Substitutions in an antibody Fv against a halobacterial cupin

The target is a cupin type-2 domain-containing protein from Halobacteria: MGYRAVDVDSVEPEPDRPCECRKLSDPGELDAAAINRFRAAPGEQLPLAYHYHETQQEAFYVLDGTLAVETPDRTYEVPADDLFVVDPESPQRAYNPEDADAPVTVLAIGTPPAAGDAVAYDPDDE

The starting Fv, numbered sequentially along its heavy (H:) and light (L:) chains: VH: EVQLVESGGGLVQPGRSLRLSCTASGFILRRRWMSWVRQAPGKGLEWVAEIKRKSENYHTEYAESVKGRFTISRDDSKSIVYLQMNSLRTEDTALYYCTRYKFNVDPFLPQPATFLDVWGKGTTVTVSS VL: DIQMTQSPSSVSASVGDRVTITCRASQSIGNWLNWYQQKPGKAPKLLIYAASSLYSGVPSRFSGSGSGTDFTLTISSLQPEDFASYFCQQSYSSPLTFGGGTKVEME

Predicted structure:
Amino acid sequence: MGYRAVDVDSVEPEPDRPCECRKLSDPGELDAAAINRFRAAPGEQLPLAYHYHETQQEAFYVLDGTLAVETPDRTYEVPADDLFVVDPESPQRAYNPEDADAPVTVLAIGTPPAAGDAVAYDPDDE
Amino acid sequence: EVQLVESGGGLVQPGRSLRLSCTASGFILRRRWMSWVRQAPGKGLEWVAEIKRKSENYHTEYAESVKGRFTISRDDSKSIVYLQMNSLRTEDTALYYCTRYKFNVDPFLPQPATFLDVWGKGTTVTVSS
Amino acid sequence: DIQMTQSPSSVSASVGDRVTITCRASQSIGNWLNWYQQKPGKAPKLLIYAASSLYSGVPSRFSGSGSGTDFTLTISSLQPEDFASYFCQQSYSSPLTFGGGTKVEME
Repeated sequence: MGYRAVDVDSVEPEPDRPCECRKLSDPGELDAAAINRFRAAPGEQLPLAYHYHETQQEAFYVLDGTLAVETPDRTYEVPADDLFVVDPESPQRAYNPEDADAPVTVLAIGTPPAAGDAVAYDPDDE
Repeated sequence: EVQLVESGGGLVQPGRSLRLSCTASGFILRRRWMSWVRQAPGKGLEWVAEIKRKSENYHTEYAESVKGRFTISRDDSKSIVYLQMNSLRTEDTALYYCTRYKFNVDPFLPQPATFLDVWGKGTTVTVSS
Repeated sequence: DIQMTQSPSSVSASVGDRVTITCRASQSIGNWLNWYQQKPGKAPKLLIYAASSLYSGVPSRFSGSGSGTDFTLTISSLQPEDFASYFCQQSYSSPLTFGGGTKVEME
């Protein structure tokens, strides 16, 4: 039993990511979900690759800016204060378009937290 | 439930052929690279062959020990992977596993990782005079 | 081909022991190294990928370390279900190659 407060700005960004990524679950000892804060400049993407999760459901809450999400069917635009939900087996690539005016800041939540769950996707295999 | 089920193994004489089948269920086969790995009795694991996806033009690779004799192929519409084994030798005697690659893009890694995440139970090939 | 040299070939150990298995690559493979566990009569199962990342559902007593050419799998406190064979495998380039295996058996 216990409580933890995490000062997000004191969490070091992950190295070698396509945009700024701070992982928040480990500092908070949060076992039930993966929570990451992303900040993407124009032209940057959130994930390492276009991908889908095998078991994890993922949600993007947009804190600032507008998030673009490429999917096989269409590209969604998700403005600040909106939520975008991705079910398992649903390919997507969240990004900030090159012509955007400002960075996008996103809180990403994944449940269950599952290492090895994300699978790279190529549309040419459809 | 994700499963790989191998079939087609048996006892054969050297110089003969066998065709192994791997039936995939619980996932979309066309999205994945696939492989065969074998294990001789009491021995370690030996990677045998791999086949890539449509986006890589179905490119194949083989271990040097089987190159020219074995052919991996896939039928994504039937969710089946094959291993055609020609000119079999006694050293090909092994349990043959069908395996699935995962190209993991785990957000904790600086780059994608590759591993064999699903294995079948295997099918036994015995090559003996 | 990248050769993977695994040692020891076998370990006699008791429940509660710390067990360390090493794997050396014939050239640098970065962190492109995986560890698998294989129980008798069963298919291998992935334990660790990318040298140190614990696969989902694998107990925390398993850990991996190393990069480049030298890698280690550690079982911090051996359990009865851990008596098995363990294989390292490089995923840096084809052909994929496995170490020779380490059999962990009851003393």

All structures and binding outcomes here are computed predictions, and none comes from an assay.

Step 1. H:N104->S shortens a CDR-H3 asparagine that rests against G116 of the target (target residues carry no prefix). Predicted binding is essentially unchanged, so the starting design remains the baseline. Serine still meets G116, and L:Y49 picks up a contact with A115. Either small polar side chain seems to fit here.

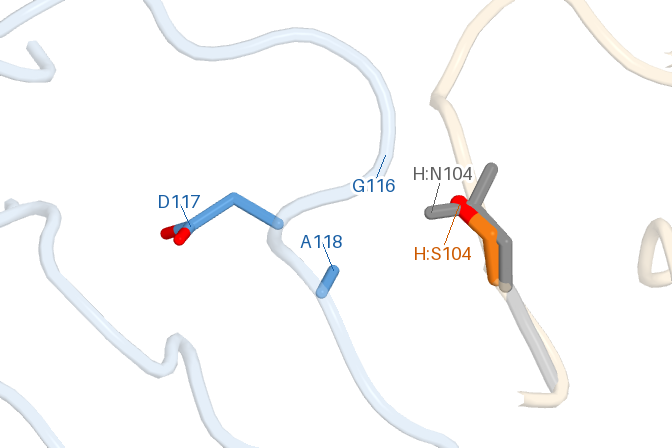
H:N104->S, with the old side chain in gray, the new one in orange and target G116, D117 and A118 in blue. Each close-up shows one of several predicted models, with close polar atoms joined by dashes; some don't hold up in repeat predictions, and the text doesn't count them.

Step 2. L:Y49->Q replaces a framework tyrosine that hydrogen-bonds to the backbone of G116. The variant ranks worse and is set aside. The model cannot place it reliably, so its contacts are unknown. Glutamine can also donate a hydrogen bond, but may lack the reach and rigidity of the tyrosine.

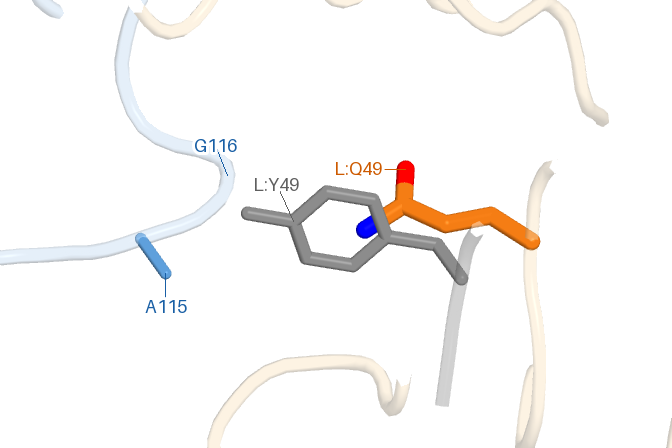
L:Y49->Q beside target A115 and G116.

Step 3. H:R31->S removes a CDR-H1 arginine that lies against Y52, P91 and Y121 and forms a salt bridge with E126. The substitution is predicted to destabilize the complex greatly, and the baseline stays. No dependable structure emerges, but serine is presumably too short to cover those rings, and it has no charge to offer the glutamate.

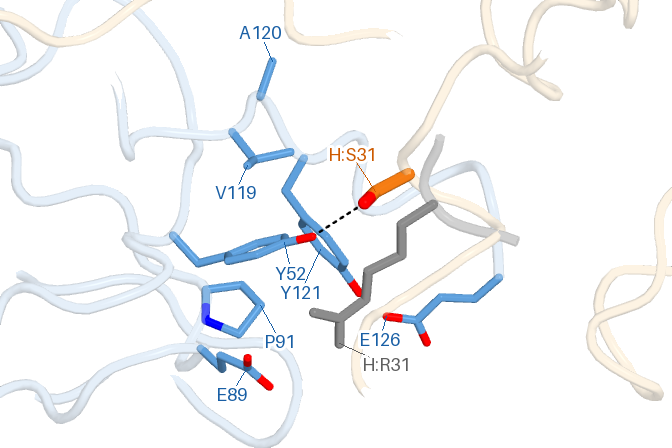
H:R31->S among target Y52, E89, P91, Y121 and E126.

Step 4. H:R53->S makes the same exchange in CDR-H2, where the arginine presses against D125 and pairs with its charge. Predicted binding is much weaker, so arginine is retained. The modelled arrangement is too uncertain to read. Losing the positive charge may be especially costly because H:E56 also sits near D125, where the two acids would repel.

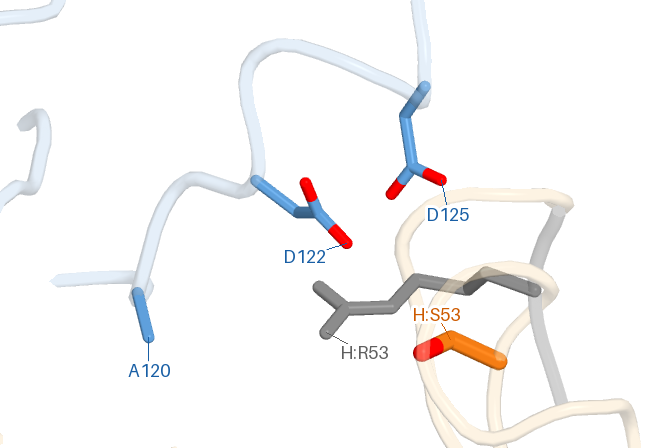
H:R53->S near target A120, D122 and D125.

Step 5. H:P110->S replaces a CDR-H3 proline that only grazes D16 and L48. The modelled interaction gets much stronger, and this variant becomes the baseline. Serine settles against D16, while H:N104 gains a hydrogen bond to the A118 backbone, H:D106 meets A115 and H:R30 leans on E126. Proline restricts the backbone, so removing it probably lets the loop seat itself better.

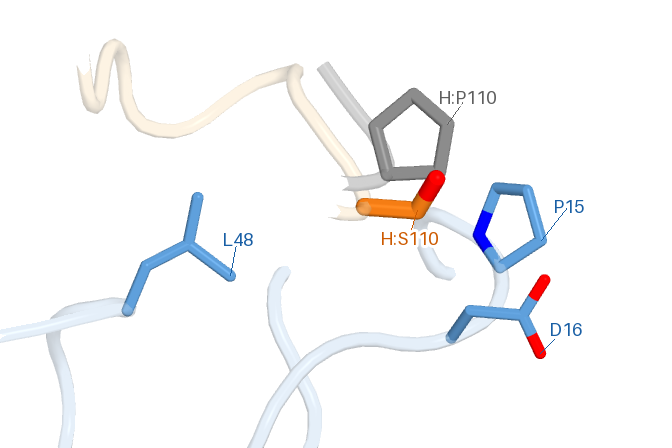
H:P110->S alongside target P15, D16 and L48.

Step 6. L:S56->T adds a methyl group to a CDR-L2 serine that touches A114 and shares a main-chain hydrogen bond with A115. The variant ranks about level with the baseline and is not adopted. Threonine keeps both interactions and also rests on A115, while H:D106 loses its contact there. A bond between backbones can plausibly be made with either side chain.

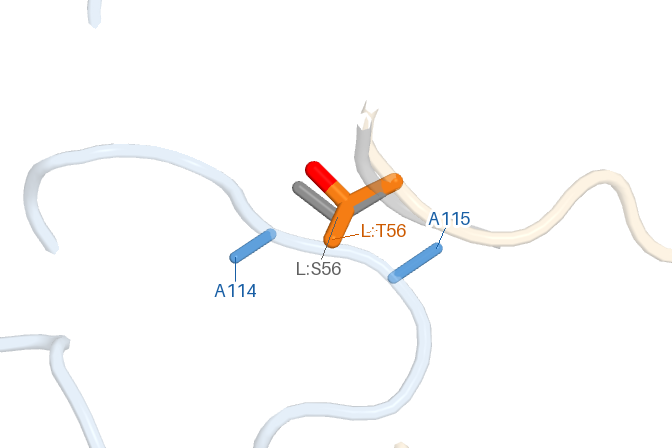
L:S56->T next to target A114 and A115.

Step 7. H:L109->W puts a bulky ring at a CDR-H3 position whose backbone hydrogen-bonds to R17. By the model, this variant is far less likely to bind, and leucine stays. Tryptophan lies against A115, and the R17 bond is gone. H:K102 and H:F108 gain contacts, but the hydrogen bonds from H:R32 to Y52 and H:N104 to A118 disappear, as does the contact of H:V105 with L48. The ring appears to push the loop into a poorer fit.

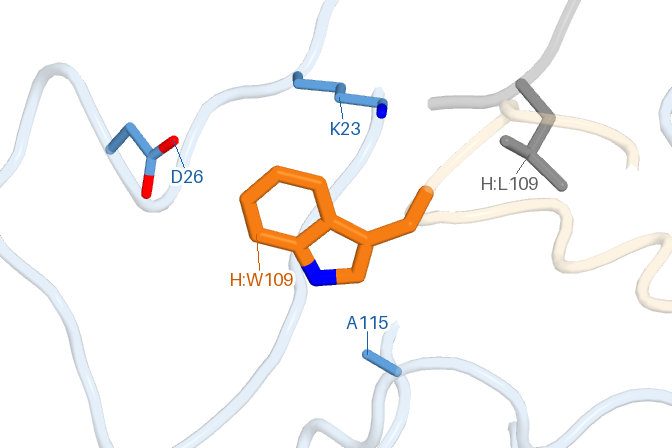
H:L109->W, with the old binder laid onto the new pose, near target K23, D26 and A115.

Step 8. H:D106->S changes a CDR-H3 aspartate that contacts A115 and hydrogen-bonds to the backbone of G116 and D117. It ranks far worse, leaving the baseline in place. Serine merely brushes R17, L48, H53 and A118. Despite some new contacts elsewhere, H:N104 loses its bond to A118, H:V105 its packing there and H:F108 its contact with K23. The aspartate likely holds CDR-H3 in register with this stretch of target backbone.

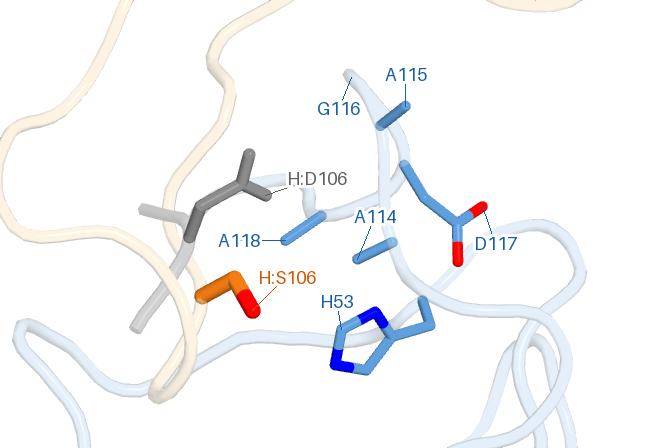
H:D106->S with target H53 and A114 through A118.

Step 9. H:R100->N and H:F103->L are made together in CDR-H3. The arginine forms a salt bridge with E54, and the phenylalanine shares a main-chain hydrogen bond with A120. The pair is predicted to stabilize the complex, and both enter the baseline. Asparagine has no lasting target contact, whereas leucine keeps the bond and also nestles against A120. H:R53 now bonds to the A120 backbone, H:F115 reaches G116 and L:S56 rests on A115, though H:R30 loses a bond to the D125 backbone. A closer fit around A120 may outweigh the lost salt bridge, but this step alone cannot separate the two substitutions.

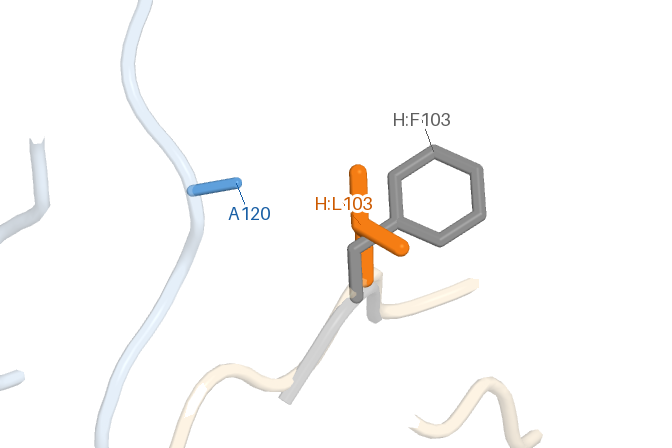
H:F103->L beside target A120.

Step 10. H:L103->F restores phenylalanine in place of the leucine lying against A120, while keeping H:N100. Predicted binding is far weaker, so leucine remains. The main-chain bond survives, but the packing against A120 goes, along with the links from H:R53 to A120 and H:F115 to G116. This isolates leucine as important in the current background, perhaps because a rigid aromatic ring prevents a close approach.

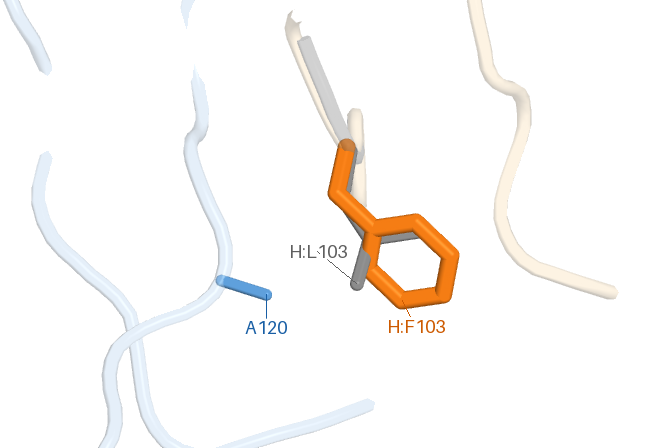
H:L103->F beside target A120.

Step 11. H:F108->G strips away a CDR-H3 side chain that leans on K23. The variant ranks better and is carried forward as the baseline. Glycine makes only glancing contact with E14, R17 and K23. H:D106 shifts its packing from A115 to G116 and adds a hydrogen bond to the A118 backbone, while H:P107 loses its backbone bond to R17. Flexibility that helps position H:D106 seems to be worth more than the ring's own contact.

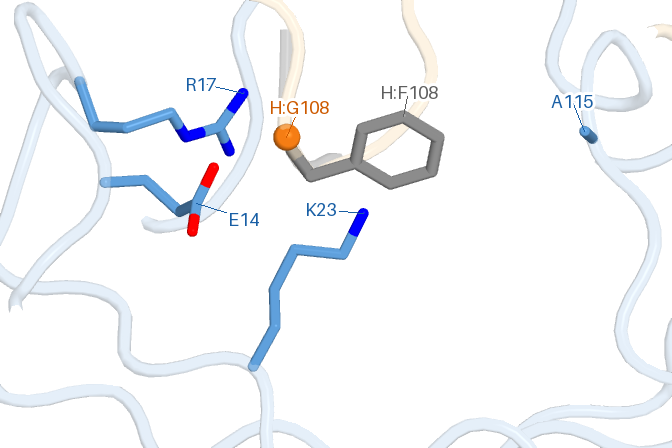
H:F108->G near target E14, R17, K23 and A115.

Step 12. H:L103->K introduces a positive charge where leucine touches A120 and bonds to it through the main chain. The modelled interaction holds about steady, and the baseline keeps leucine. Lysine preserves both contacts. Its flexible hydrocarbon stem can probably stand in for leucine in a way that phenylalanine's ring cannot.

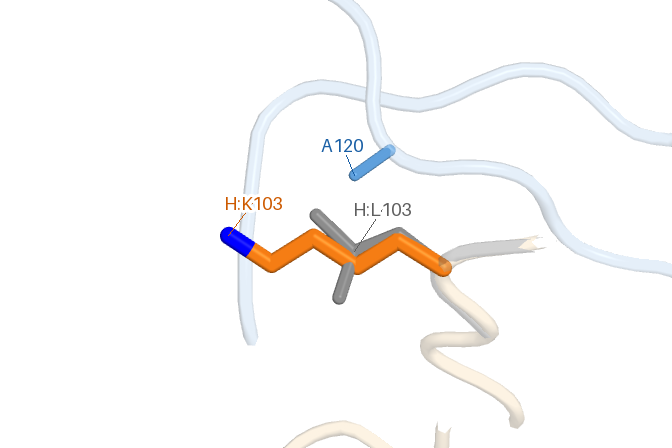
H:L103->K beside target A120.

Step 13. H:R31->K is combined with H:F115->L. The arginine contacts Y52, P91 and Y121, bonds to the E89 backbone and pairs with E126; the CDR-H3 phenylalanine touches G116. Together they are predicted to destabilize the complex severely, and neither is kept. Lysine retains Y52, Y121 and E89 and adds a backbone bond to Y52, but loses P91 and the salt bridge. Leucine makes no consistent contact, and H:K54 loses its bond to D125, although H:I28, H:S55 and H:N104 gain interactions. Lysine evidently does not reproduce arginine's contacts, but either substitution could account for the drop.

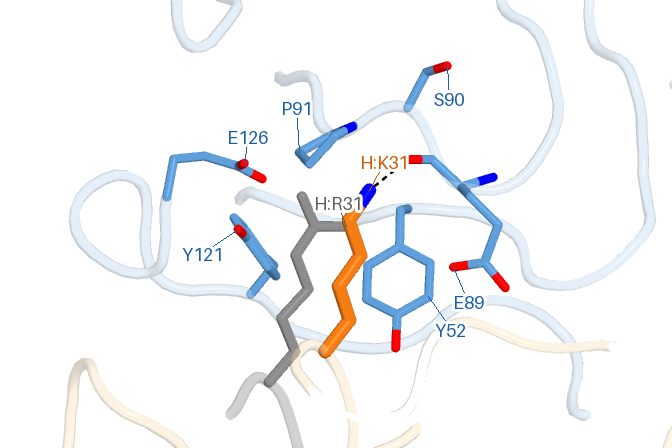
H:R31->K among target Y52, E89, P91, Y121 and E126.

Step 14. H:S110->N enlarges the serine that sits against D16. By the model, the variant is about as likely to bind, so serine stays. Asparagine touches P15 instead, H:P107 regains its bond to R17 and H:R31 loses its bond to E89. This tolerance suggests that the earlier gain here owes more to removing proline than to serine itself.

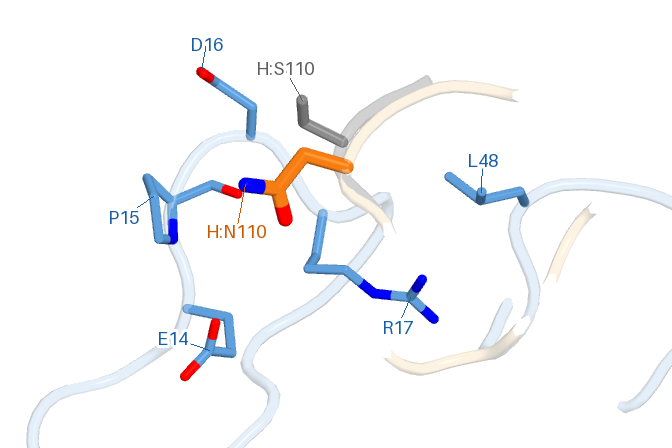
H:S110->N with target E14 through R17 and L48.

Step 15. H:N104->R places a long, charged side chain where asparagine touches G116 and bonds to the A118 backbone. The modelled interaction gets much weaker, and the baseline is unchanged. There is no trustworthy structure to explain the result. Since serine is tolerated here in the starting design, arginine may simply be too large.

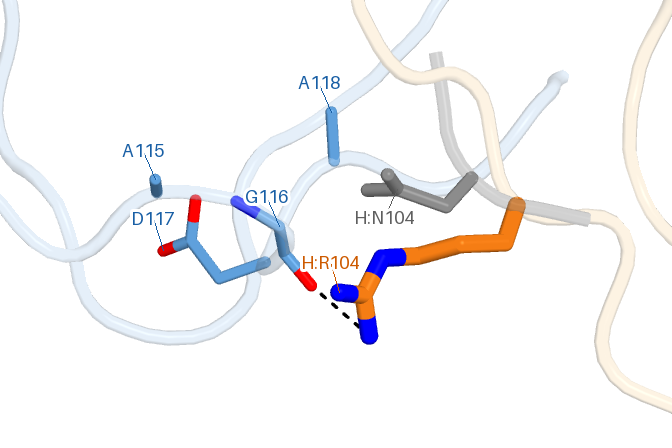
H:N104->R near target A115 through A118.

The best design is the baseline from step 11, which carries H:R100->N, H:F103->L, H:F108->G and H:P110->S and ranks far better than the start.

Its sequence is: VH: EVQLVESGGGLVQPGRSLRLSCTASGFILRRRWMSWVRQAPGKGLEWVAEIKRKSENYHTEYAESVKGRFTISRDDSKSIVYLQMNSLRTEDTALYYCTNYKLNVDPGLSQPATFLDVWGKGTTVTVSS VL: DIQMTQSPSSVSASVGDRVTITCRASQSIGNWLNWYQQKPGKAPKLLIYAASSLYSGVPSRFSGSGSGTDFTLTISSLQPEDFASYFCQQSYSSPLTFGGGTKVEME

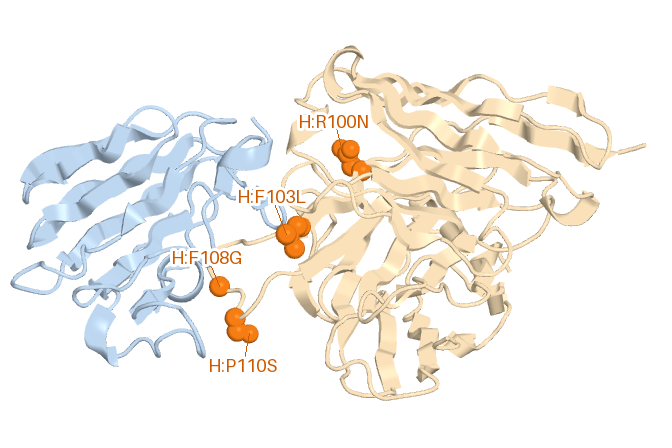
The whole final complex, with the target in pale blue, the binder in pale orange and side chains that differ from the start as orange spheres.

The predictions favor a binder that meets the target's acidic C-terminus with arginines: H:R53 at D125, and H:R31 at E126, where it also covers Y52, P91 and Y121. H:R32 and H:K102 pair with E54 in the model, though neither is varied, and the best design does without a further salt bridge from position H:100.

Along target A114 to A120, the predictions favor backbone hydrogen bonds and a close fit. That means aspartate at H:106, a small polar residue at H:104, leucine or lysine at H:103 and tyrosine at L:49, with serine or threonine equally acceptable at L:56. The adjoining part of CDR-H3 appears to need freedom to settle, with glycine at H:108 and serine or asparagine at H:110. The choices to avoid, by the model, are trimming H:R31, H:R53 or H:D106 to serine, keeping proline at H:110, and crowding the loop with phenylalanine at H:103, arginine at H:104 or tryptophan at H:109.